Mutations in a minibinder against a bacterial sugar phosphate isomerase/epimerase

The target is a bacterial sugar phosphate isomerase/epimerase.

Target sequence: MNRRRFLSASLMGASALGWSINAASPKAMFGSQLYGWGQYYQREGKDFNAHVNEVYSALRDMGYDYAEGSLDTHTPENNLREAERMQIKGLKPVSLYSGGSLHESGKATETVEKIVTASAVCAKAGFKIINCNPDALGRNKTDAELETQAKALELLGDGLRKLGLQLGIHHHTPEMANGAKEFHTNFRKTTPANVGFCYDVHWVFRGGVKPEDALKDYGPRIVSWHLRQSRSGIWWEDMDTGDINYAAIARHASQHGLAAKYTVELALEGGTKITRNAVENHRRSLDFVRKTFS

Starting binder sequence: YLGFEPFDFEDEQDMQLFSQFKRYAEDFVEKQQKEIRAGRIRRVSQPSDAASRRELRSLRRLLRYFVRKYPAYAPLLEKHFAQLL

Predicted starting complex, target first:
């Protein structure tokens, strides 16, 4: 506090120039979530874990900036090793995906401690974002459970922010159920400083919420995006035109200077027809999202 | 390191449930390994306290759910989670 008074002069200089212009739009970065790569390999009868270095090379050759894998909370030093593997291939450490029980205070404390501890290693490795999906219960959470979860998310976000990281909250069908009650509570009961939005556009769409409504409500909280397309309600093999109007979403994001970490996630479901291999679909997807979100 | 398991259930809810199950199982195994190192138990599957026995029963129910629903994956699931058995 007392040593921080000199910062007021610096901020006053910025304020005096009216620079509320933090006006440089964030430089766009395009990433690939590794989940769908694993599905492609499995459908071909291949062991994805034995081919990860090839995947990193292919991603960089196509022009992707990063890959998003999972946060290792059991052996935190593995996060550094994985960052080094990506960096050797020319990819940057940007974001990792996590989860845990956050609805009950004892388990929530444990989850927060494990994620923050592992994330300290990740911050040193150069990661910037930890995405988190709170565990689902197979039922609607109670108001008390949602309040406990919101408090835990706030503490998690505070711990990550102190490490120089941003928390992004991810969502699926459980969050979007019951009028999107859990989805809204996760943001309305937390602060933007600590709890950001990992906007998975398709999960909002599939949940029956208009993608533009989520942008109006929480666009300024976005720290990163998960991008997937569908046609006739079925997840599609690549990013292209389909059920979601990504051109309109991208115009809104540009107009409001929203965060520009765009993670392509070509996840597959039973109805998804694959006519191209993973490399070709990810190349086509990068071309589409770069044109659309640039 | 990436944690992708060789299971594609082609059901997004079951893949999410499996991700949770895997984490719960790994946390349980880690906790039980500490008990083994302390000399309090001999095997992960033989917890000494009531809470850990309840947790193990819950994990076994989840494993059985996947084994029954996805019989093509049953041998691999049982191999991957053998310490719970």
């Amino acid at each position: 506090m007392n040593r921080r008074r000199f910062l007021s002069a610096s901020l006053m200089g910025a304020s005096a120039l009216g620079w509320s212009i933090n006006a440089a739009s964030p430089k766009a970065m395009f990433g690939s979530q590794l989940y769908g790569w694993g599905q492609y390999y499995q459908r071909e009868g291949k062991d994805f874990n034995a081919h990860v270095n090839e995947v990193y090379s292919a991603l960089r050759d196509m022009g992707y900036d990063y890959a998003e894998g999972s946060l290792d909370t059991h052996t935190p030093e593995n996060n550094l090793r994985e960052a080094e593997r990506m960096q050797i291939k020319g990819l940057k450490p940007v974001s990792l995906y996590s989860g845990g029980s956050l609805h009950e205070s004892g388990k929530a404390t444990e989850t927060v401690e494990k994620i923050v501890t592992a994330s300290a290693v990740c911050a040193k490795a150069g990661f910037k974002i930890i995405n988190c999906n709170p565990d689902a219960l197979g039922r609607n959470k109670t108001d008390a459970e949602l309040e406990t979860q919101a408090k835990a998310l706030e503490l998690l976000g505070d711990g990550l922010r102190k490490l120089g990281l941003q928390l992004g909250i991810h969502h699926h069908t459980p969050e979007m159920a019951n009028g999107a009650k859990e989805f809204h509570t996760n943001f309305r009961k937390t602060t933007p400083a600590n709890v950001g939005f990992c906007y998975d556009v398709h999960w909002v769409f599939r949940g029956g919420v208009k993608p533009e409504d989520a942008l109006k409500d929480y666009g300024p909280r976005i720290v990163s995006w998960h991008l997937r397309q569908s046609r006739s309600g079925i997840w599609w093999e690549d990013m292209d035109t389909g059920d979601i109007n990504y051109a309109a979403i991208a115009r809104h994001a540009s107009q409001h200077g929203l965060a520009a970490k765009y993670t392509v996630e070509l996840a597959l479901e039973g109805g998804t027809k694959i006519t191209r291999n993973a490399v070709e679909n990810h190349r086509r997807s990068l071309d589409f999202v770069r044109k659309t979100f640039s | 390191y990436l944690g992708f398991e060789p299971f594609d259930f082609e059901d997004e809810q079951d893949m999410q449930l499996f991700s949770q199950f895997k984490r719960y199982a790994e946390d349980f195994v880690e906790k039980q390994q500490k008990e083994i190192r302390a000399g309090r138990i001999r095997r992960v599957s033989q917890p000494s306290d009531a809470a850990s026995r309840r947790e193990l029963r819950s994990l076994r129910r989840l494993l059985r759910y996947f084994v029954r629903k996805y019989p093509a994956y049953a041998p691999l699931l049982e191999k991957h989670f053998a310490q719970l058995l």

All structures and outcomes described here are computed predictions, not laboratory measurements.

How does the starting binder respond to p.Phe4Tyr/p.Gln20Tyr?

Prediction: The variant ranks lower, so the start remains the running best. Phe4, in the binder's N-terminal loop, rests against target Gly38 and Phe48 and makes a backbone hydrogen bond to Asn49. Gln20, in binder helix 1, touches target Asp135 and hydrogen-bonds to the backbone of Ala136. With both tyrosines the binder cannot be placed reliably, and neither mutation can be blamed alone.

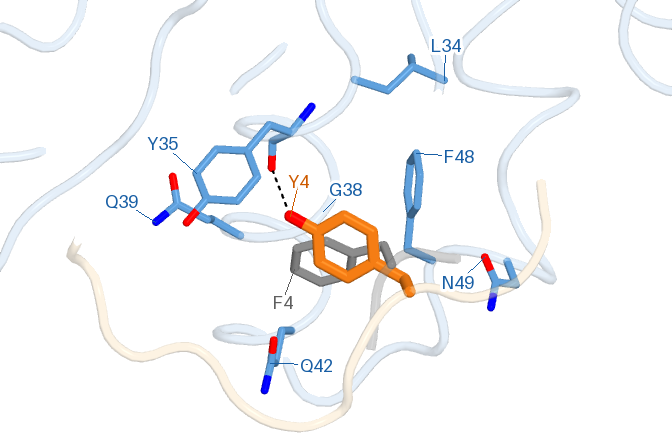
Binder mutation p.Phe4Tyr, with the old side chain in gray, the new one in orange, and target residues including Gly38, Phe48 and Asn49 in blue. Throughout, dashed lines are the polar contacts of just the one model drawn; the text follows the consensus of the predictions, so the two can differ.

What does p.Phe4His do?

Prediction: It is tolerated, ranking about level, and is not kept. The binder shifts, and its His4 lies against target Leu34 instead of Gly38 and Phe48. Binder Tyr1 loses its packing, while binder Glu12 gains a hydrogen bond to target Thr173. Another flat ring may be enough here, albeit in a different arrangement.

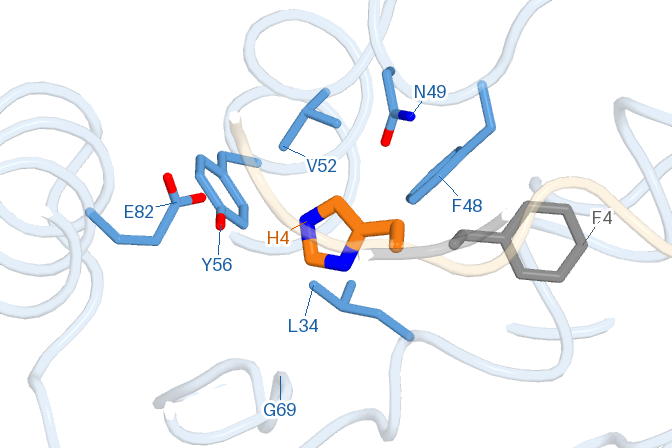
Binder p.Phe4His, with target Leu34, Phe48 and Asn49.

And p.Phe4Pro, at the same loop position?

Prediction: This mutation is predicted to be damaging, and no dependable bound structure emerges. Proline has neither an aromatic ring nor a backbone NH, so it may undermine both the packing against target Phe48 and the hydrogen bond to Asn49.

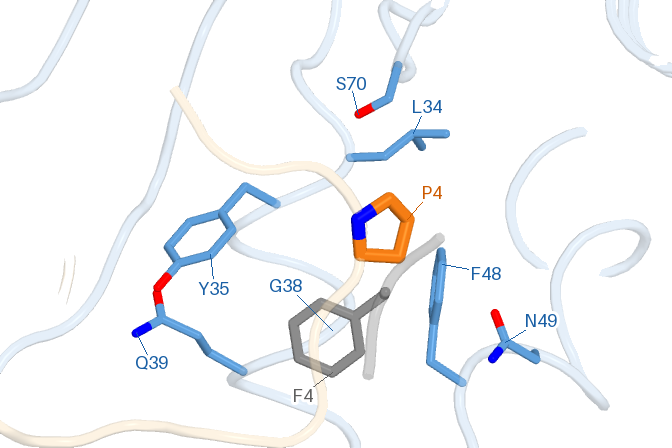
Binder p.Phe4Pro, with target Gly38, Phe48 and Asn49.

How does p.Tyr1Phe/p.Phe7Asn fare?

Prediction: It ranks lower than the running best. In the binder's loop, Tyr1 leans on target Val52 and Glu82, while Phe7 only grazes target Gln42. One mutation removes a hydroxyl and the other trades a ring for a small amide. The variant's placement is uncertain, and the contacts do not reveal which loss matters.

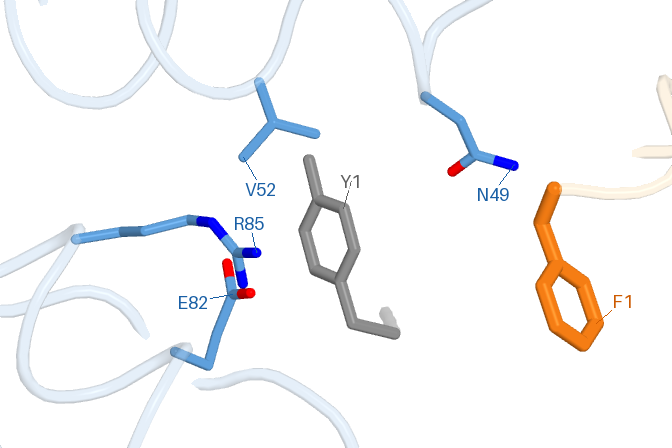
Binder p.Tyr1Phe, overlaid on the earlier design's pose, with target Val52, Glu82 and Arg85.

What follows from putting a positive charge in the loop with p.Phe4Arg?

Prediction: A weaker binder is expected, with no clear position on the target. The surface formed by target Gly38 and Phe48 offers little to offset a charge, so a long, flexible arginine is plausibly a poor substitute for the phenylalanine ring.

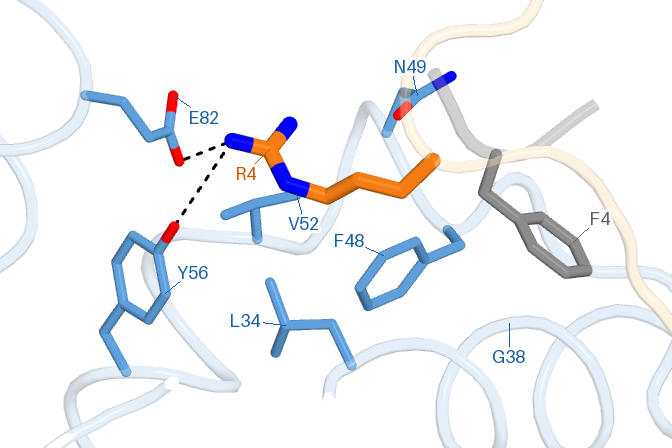
Binder p.Phe4Arg, with target Gly38, Phe48 and Glu82.

What about p.Phe4Thr/p.Glu30Lys?

Prediction: The pair is predicted to be damaging. Threonine offers far less surface to target Phe48 than the ring does, and lysine reverses the charge of binder Glu30, which hydrogen-bonds from helix 1 to target His74. Either could explain why the complex becomes uncertain.

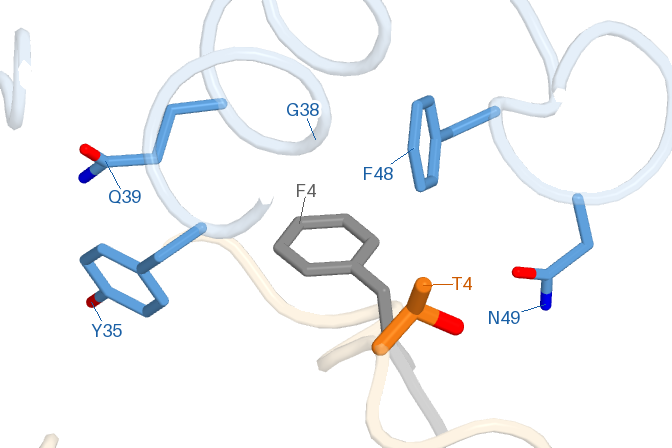
Binder p.Phe4Thr, overlaid on the earlier design's pose, with target Gly38, Phe48 and Asn49.

Where does p.Met15Gln, in helix 1, rank?

Prediction: It ranks lower. Binder Met15 lies against target Tyr35, and methionine's pliable, sulfur-containing side chain suits an aromatic neighbor. Glutamine is similar in length but polar, and gives no trustworthy placement, which suggests that nonpolar character matters here.

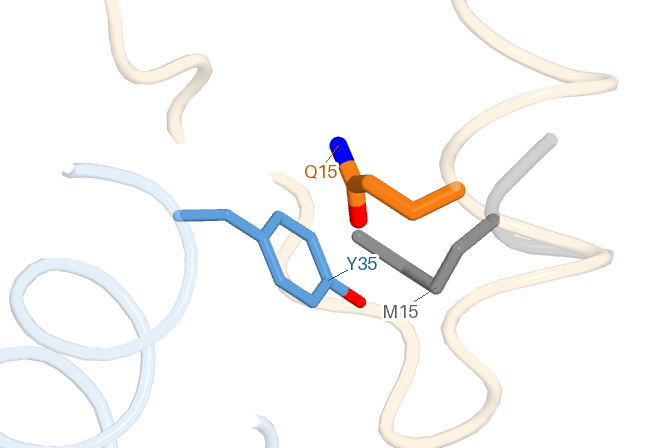
Binder p.Met15Gln, with target Tyr35.

What is the effect of p.Arg23Met, further along that helix?

Prediction: The variant is expected to be a weaker binder. Binder Arg23 stretches over target Gly99 and Gly100 and forms a salt bridge with Asp135. Methionine keeps much of the length but none of the charge. Its own contacts are uncertain, but losing the ion pair is a likely cause.

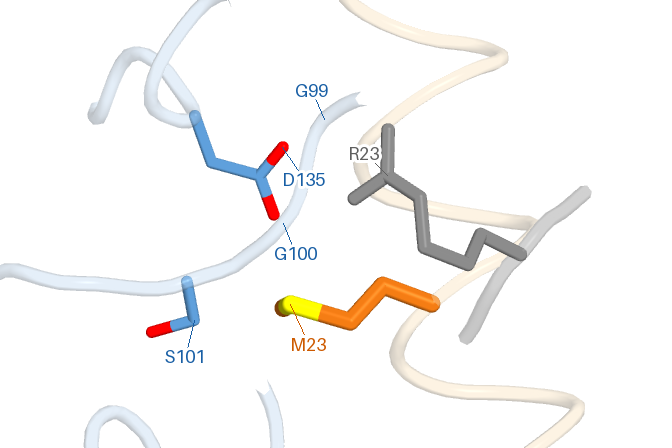
Binder p.Arg23Met, with target Gly99, Gly100 and Asp135.

How does p.Glu30Lys behave on its own?

Prediction: It ranks lower, even with binder Phe4 intact, and cannot be docked with confidence. Lysine cannot accept a hydrogen bond from target His74 as glutamate can, and it may also be repelled by the nearby target Lys114.

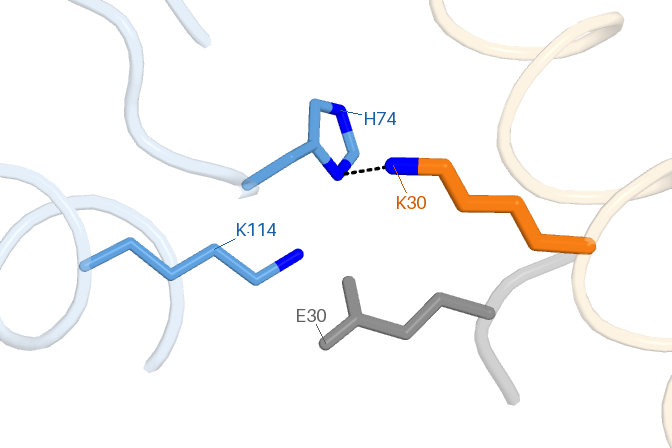
Binder p.Glu30Lys, with target His74 and Lys114.

What comes of p.Leu2Phe/p.Glu26Ala?

Prediction: Weaker binding is expected. Leu2 in the binder's loop only brushes target Asn49, whereas Glu26 in helix 1 both touches and hydrogen-bonds to target His74. Alanine's side chain cannot make that bond, and phenylalanine adds bulk to the loop. No reliable structure results, and the two effects cannot be separated.

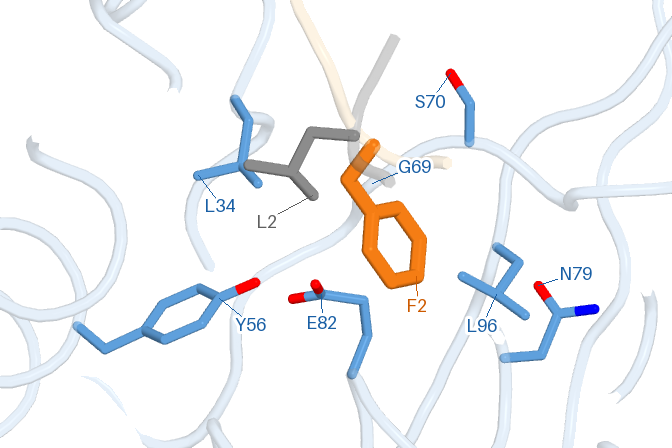
Binder p.Leu2Phe, with target Leu34, Tyr56 and Glu82.

What happens with p.Phe9Pro?

Prediction: The variant ranks far higher and becomes the running best. Phe9, in the binder's loop, has no consistent partner, but Pro9 makes a backbone hydrogen bond to target Tyr35. Next door, binder Asp8 gains packing against target Tyr35 and a backbone hydrogen bond to Gln42, and binder Glu10 reaches target Leu268. Earlier in the loop, Phe4 and Pro6 give up their backbone bonds to target Asn49 and Gln42, respectively. Proline restricts the backbone, and probably holds this stretch in a shape that fits the target helix.

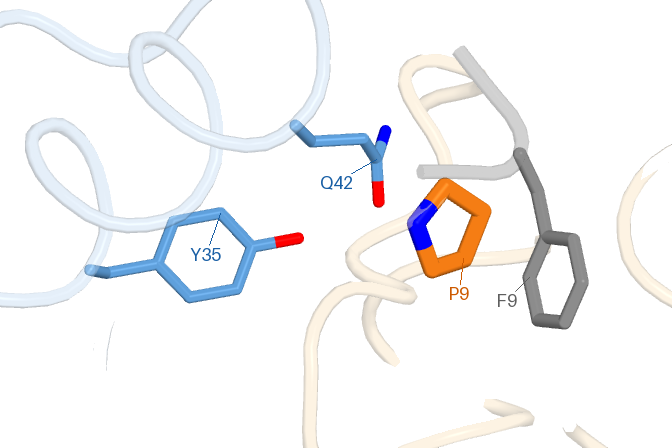
Binder p.Phe9Pro, with target Tyr35 and Gln42.

With Pro9 in place, how does p.Pro6Ser/p.Glu26Gly compare?

Prediction: It is predicted to be advantageous, and both mutations carry forward. Binder Pro6 has no lasting contact by now, whereas Ser6 hydrogen-bonds to target Asp47, and binder Glu5 settles against target Phe48. In helix 1, Gly26 retains little of glutamate's contact with target His74. The new loop contacts offer a possible explanation, but neither mutation is tested alone.

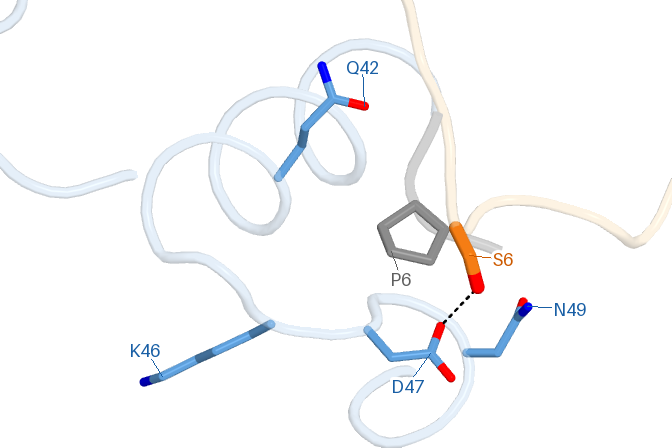
Binder p.Pro6Ser, with target Gln42, Asp47 and Asn49.

What does an aromatic ring do in helix 1, as in p.Glu30Phe?

Prediction: This variant is expected to be a much weaker binder. In the running best, binder Glu30 forms a salt bridge with target Lys114. Phe30 lies against target His74 instead, and binder Met15 loses touch with target Glu269. Together with the lysine variant, this suggests that the position needs a negative charge more than extra packing.

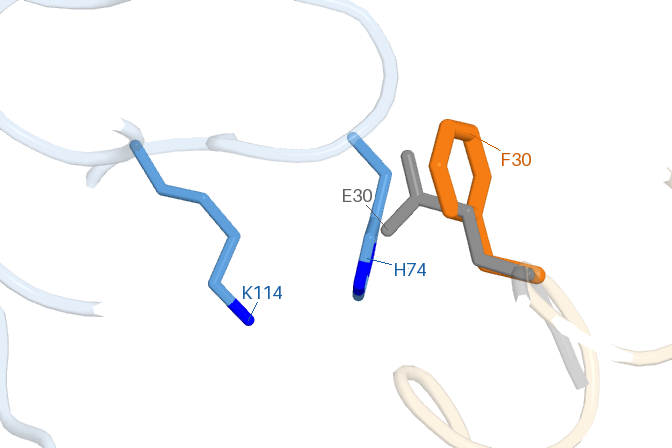
Binder p.Glu30Phe, with target His74 and Lys114.

How does p.Leu2Ser/p.Gly26Asn turn out?

Prediction: It ranks far lower, with no credible bound arrangement. Binder Leu2 now skims the target from Leu71 to His74, and binder Gly26 scarcely reaches that same histidine. Such light contacts do not explain so large a drop, and either mutation could be responsible.

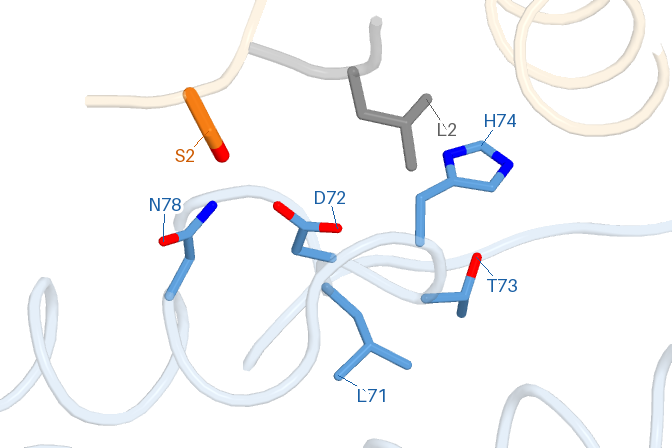
Binder p.Leu2Ser, overlaid on the earlier design's pose, with target Leu71, Asp72, Thr73 and His74.

What is the result of p.Asp27Tyr?

Prediction: The mutation is predicted to be severely damaging. From helix 1, binder Asp27 hydrogen-bonds to target His74 through both backbone and side chain, and pairs with the charge of target Lys114. Tyrosine leaves the binder's position unresolved, probably because a bulky, neutral ring cannot do the work of a compact carboxylate.

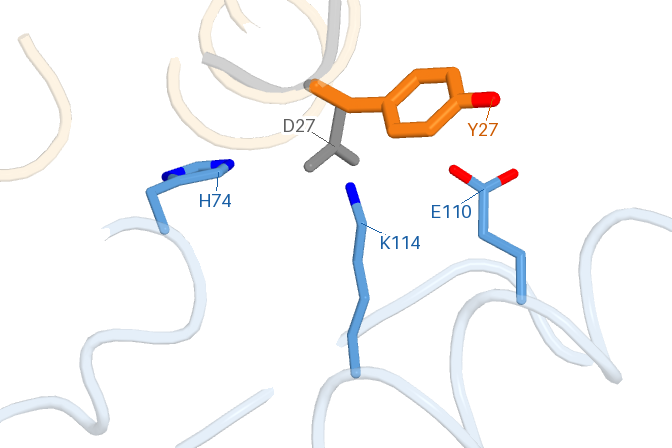
Binder p.Asp27Tyr, overlaid on the earlier design's pose, with target His74, Glu110 and Lys114.

What is the result of p.Asp8Phe, in the loop?

Prediction: A stronger binder is expected, and it takes over as the running best. Binder Asp8 touches target Tyr35 and makes a backbone hydrogen bond to Gln42. Phe8 keeps both and also covers target Gly38, Gln39 and Phe48, including the patch that binder Phe4 occupies in the starting design. A ring seems better suited than a charge to this partly aromatic surface. Binder Glu5 and Ser6 gain hydrogen bonds to target Asn49 as binder Gly3 loses its own, and binder Glu10 loses a backbone bond to target Gly270.

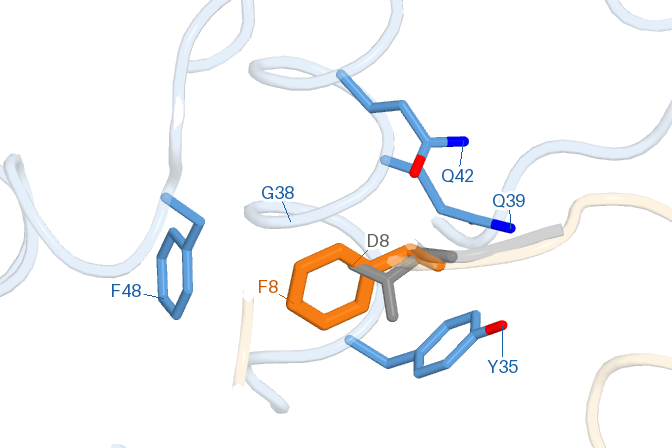
Binder p.Asp8Phe, with target Tyr35, Gly38, Gln39, Gln42 and Phe48.

How does p.Tyr73Glu, in helix 3, affect the design?

Prediction: It is predicted to be tolerated, ranking about the same, and the running best keeps Tyr73. Either side chain rests against target Gln42, so the ring appears dispensable. Among the changes elsewhere, binder Glu12 gains contact with target Thr173 but loses its salbridge to Arg206, and binder Met15 parts from target Trp235.

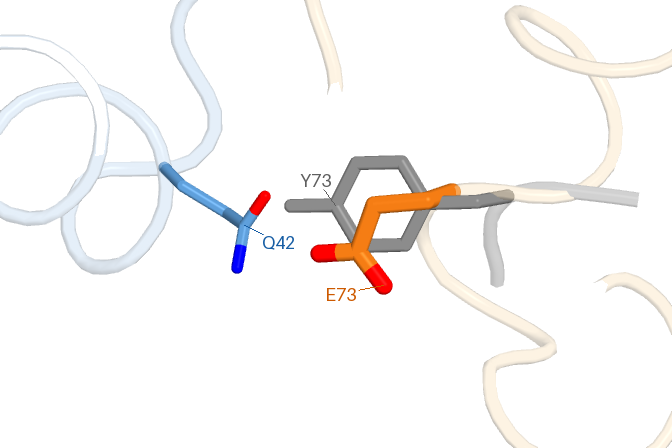
Binder p.Tyr73Glu, with target Gln42.

The best design overall carries p.Pro6Ser/p.Asp8Phe/p.Phe9Pro/p.Glu26Gly. It ranks far higher than the start, and its interface is predicted with confidence.

Final binder sequence: YLGFESFFPEDEQDMQLFSQFKRYAGDFVEKQQKEIRAGRIRRVSQPSDAASRRELRSLRRLLRYFVRKYPAYAPLLEKHFAQLL

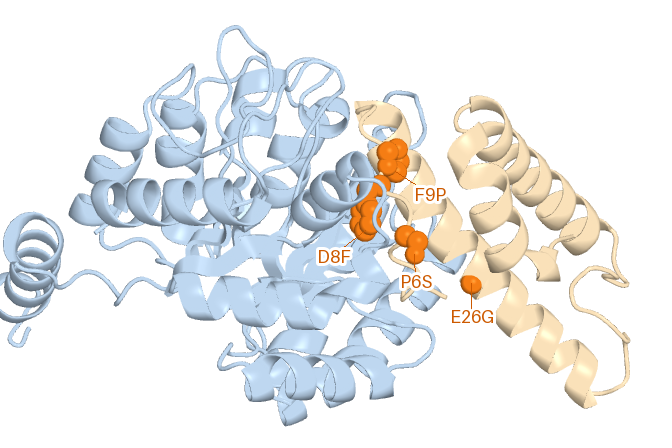
The whole final complex, with the target in pale blue, the binder in pale orange, and the side chains that differ from the start as orange spheres.

What, then, does this target want from a binder?

In the binder's loop, the predictions favor proline at position 9, with backbone hydrogen bonds to target Tyr35 and Gln39, and an aromatic ring at position 8 to cover target Tyr35, Gly38 and Phe48. A small polar serine at position 6 reaches target Asp47 and Asn49, although its benefit is seen only together with binder Gly26.

Along helix 1, they favor a nonpolar Met15 against target Tyr35 and Trp235, a positive Arg23 opposite target Asp135, and acidic side chains at positions 27 and 30 facing target His74 and Lys114. Binder Glu10, Glu12, Gln16, Gln20 and Tyr24 also line the modelled interface, but no variant isolates their roles. Binder position 73 accepts either tyrosine or glutamate.

The predictions argue against making binder position 15 polar, removing the charge at 23, replacing the acids at 27 or 30 with rings, or reversing the charge at 30. They also disfavor serine at 2 combined with asparagine at 26, and, in the starting loop, proline or arginine in place of the ring at position 4.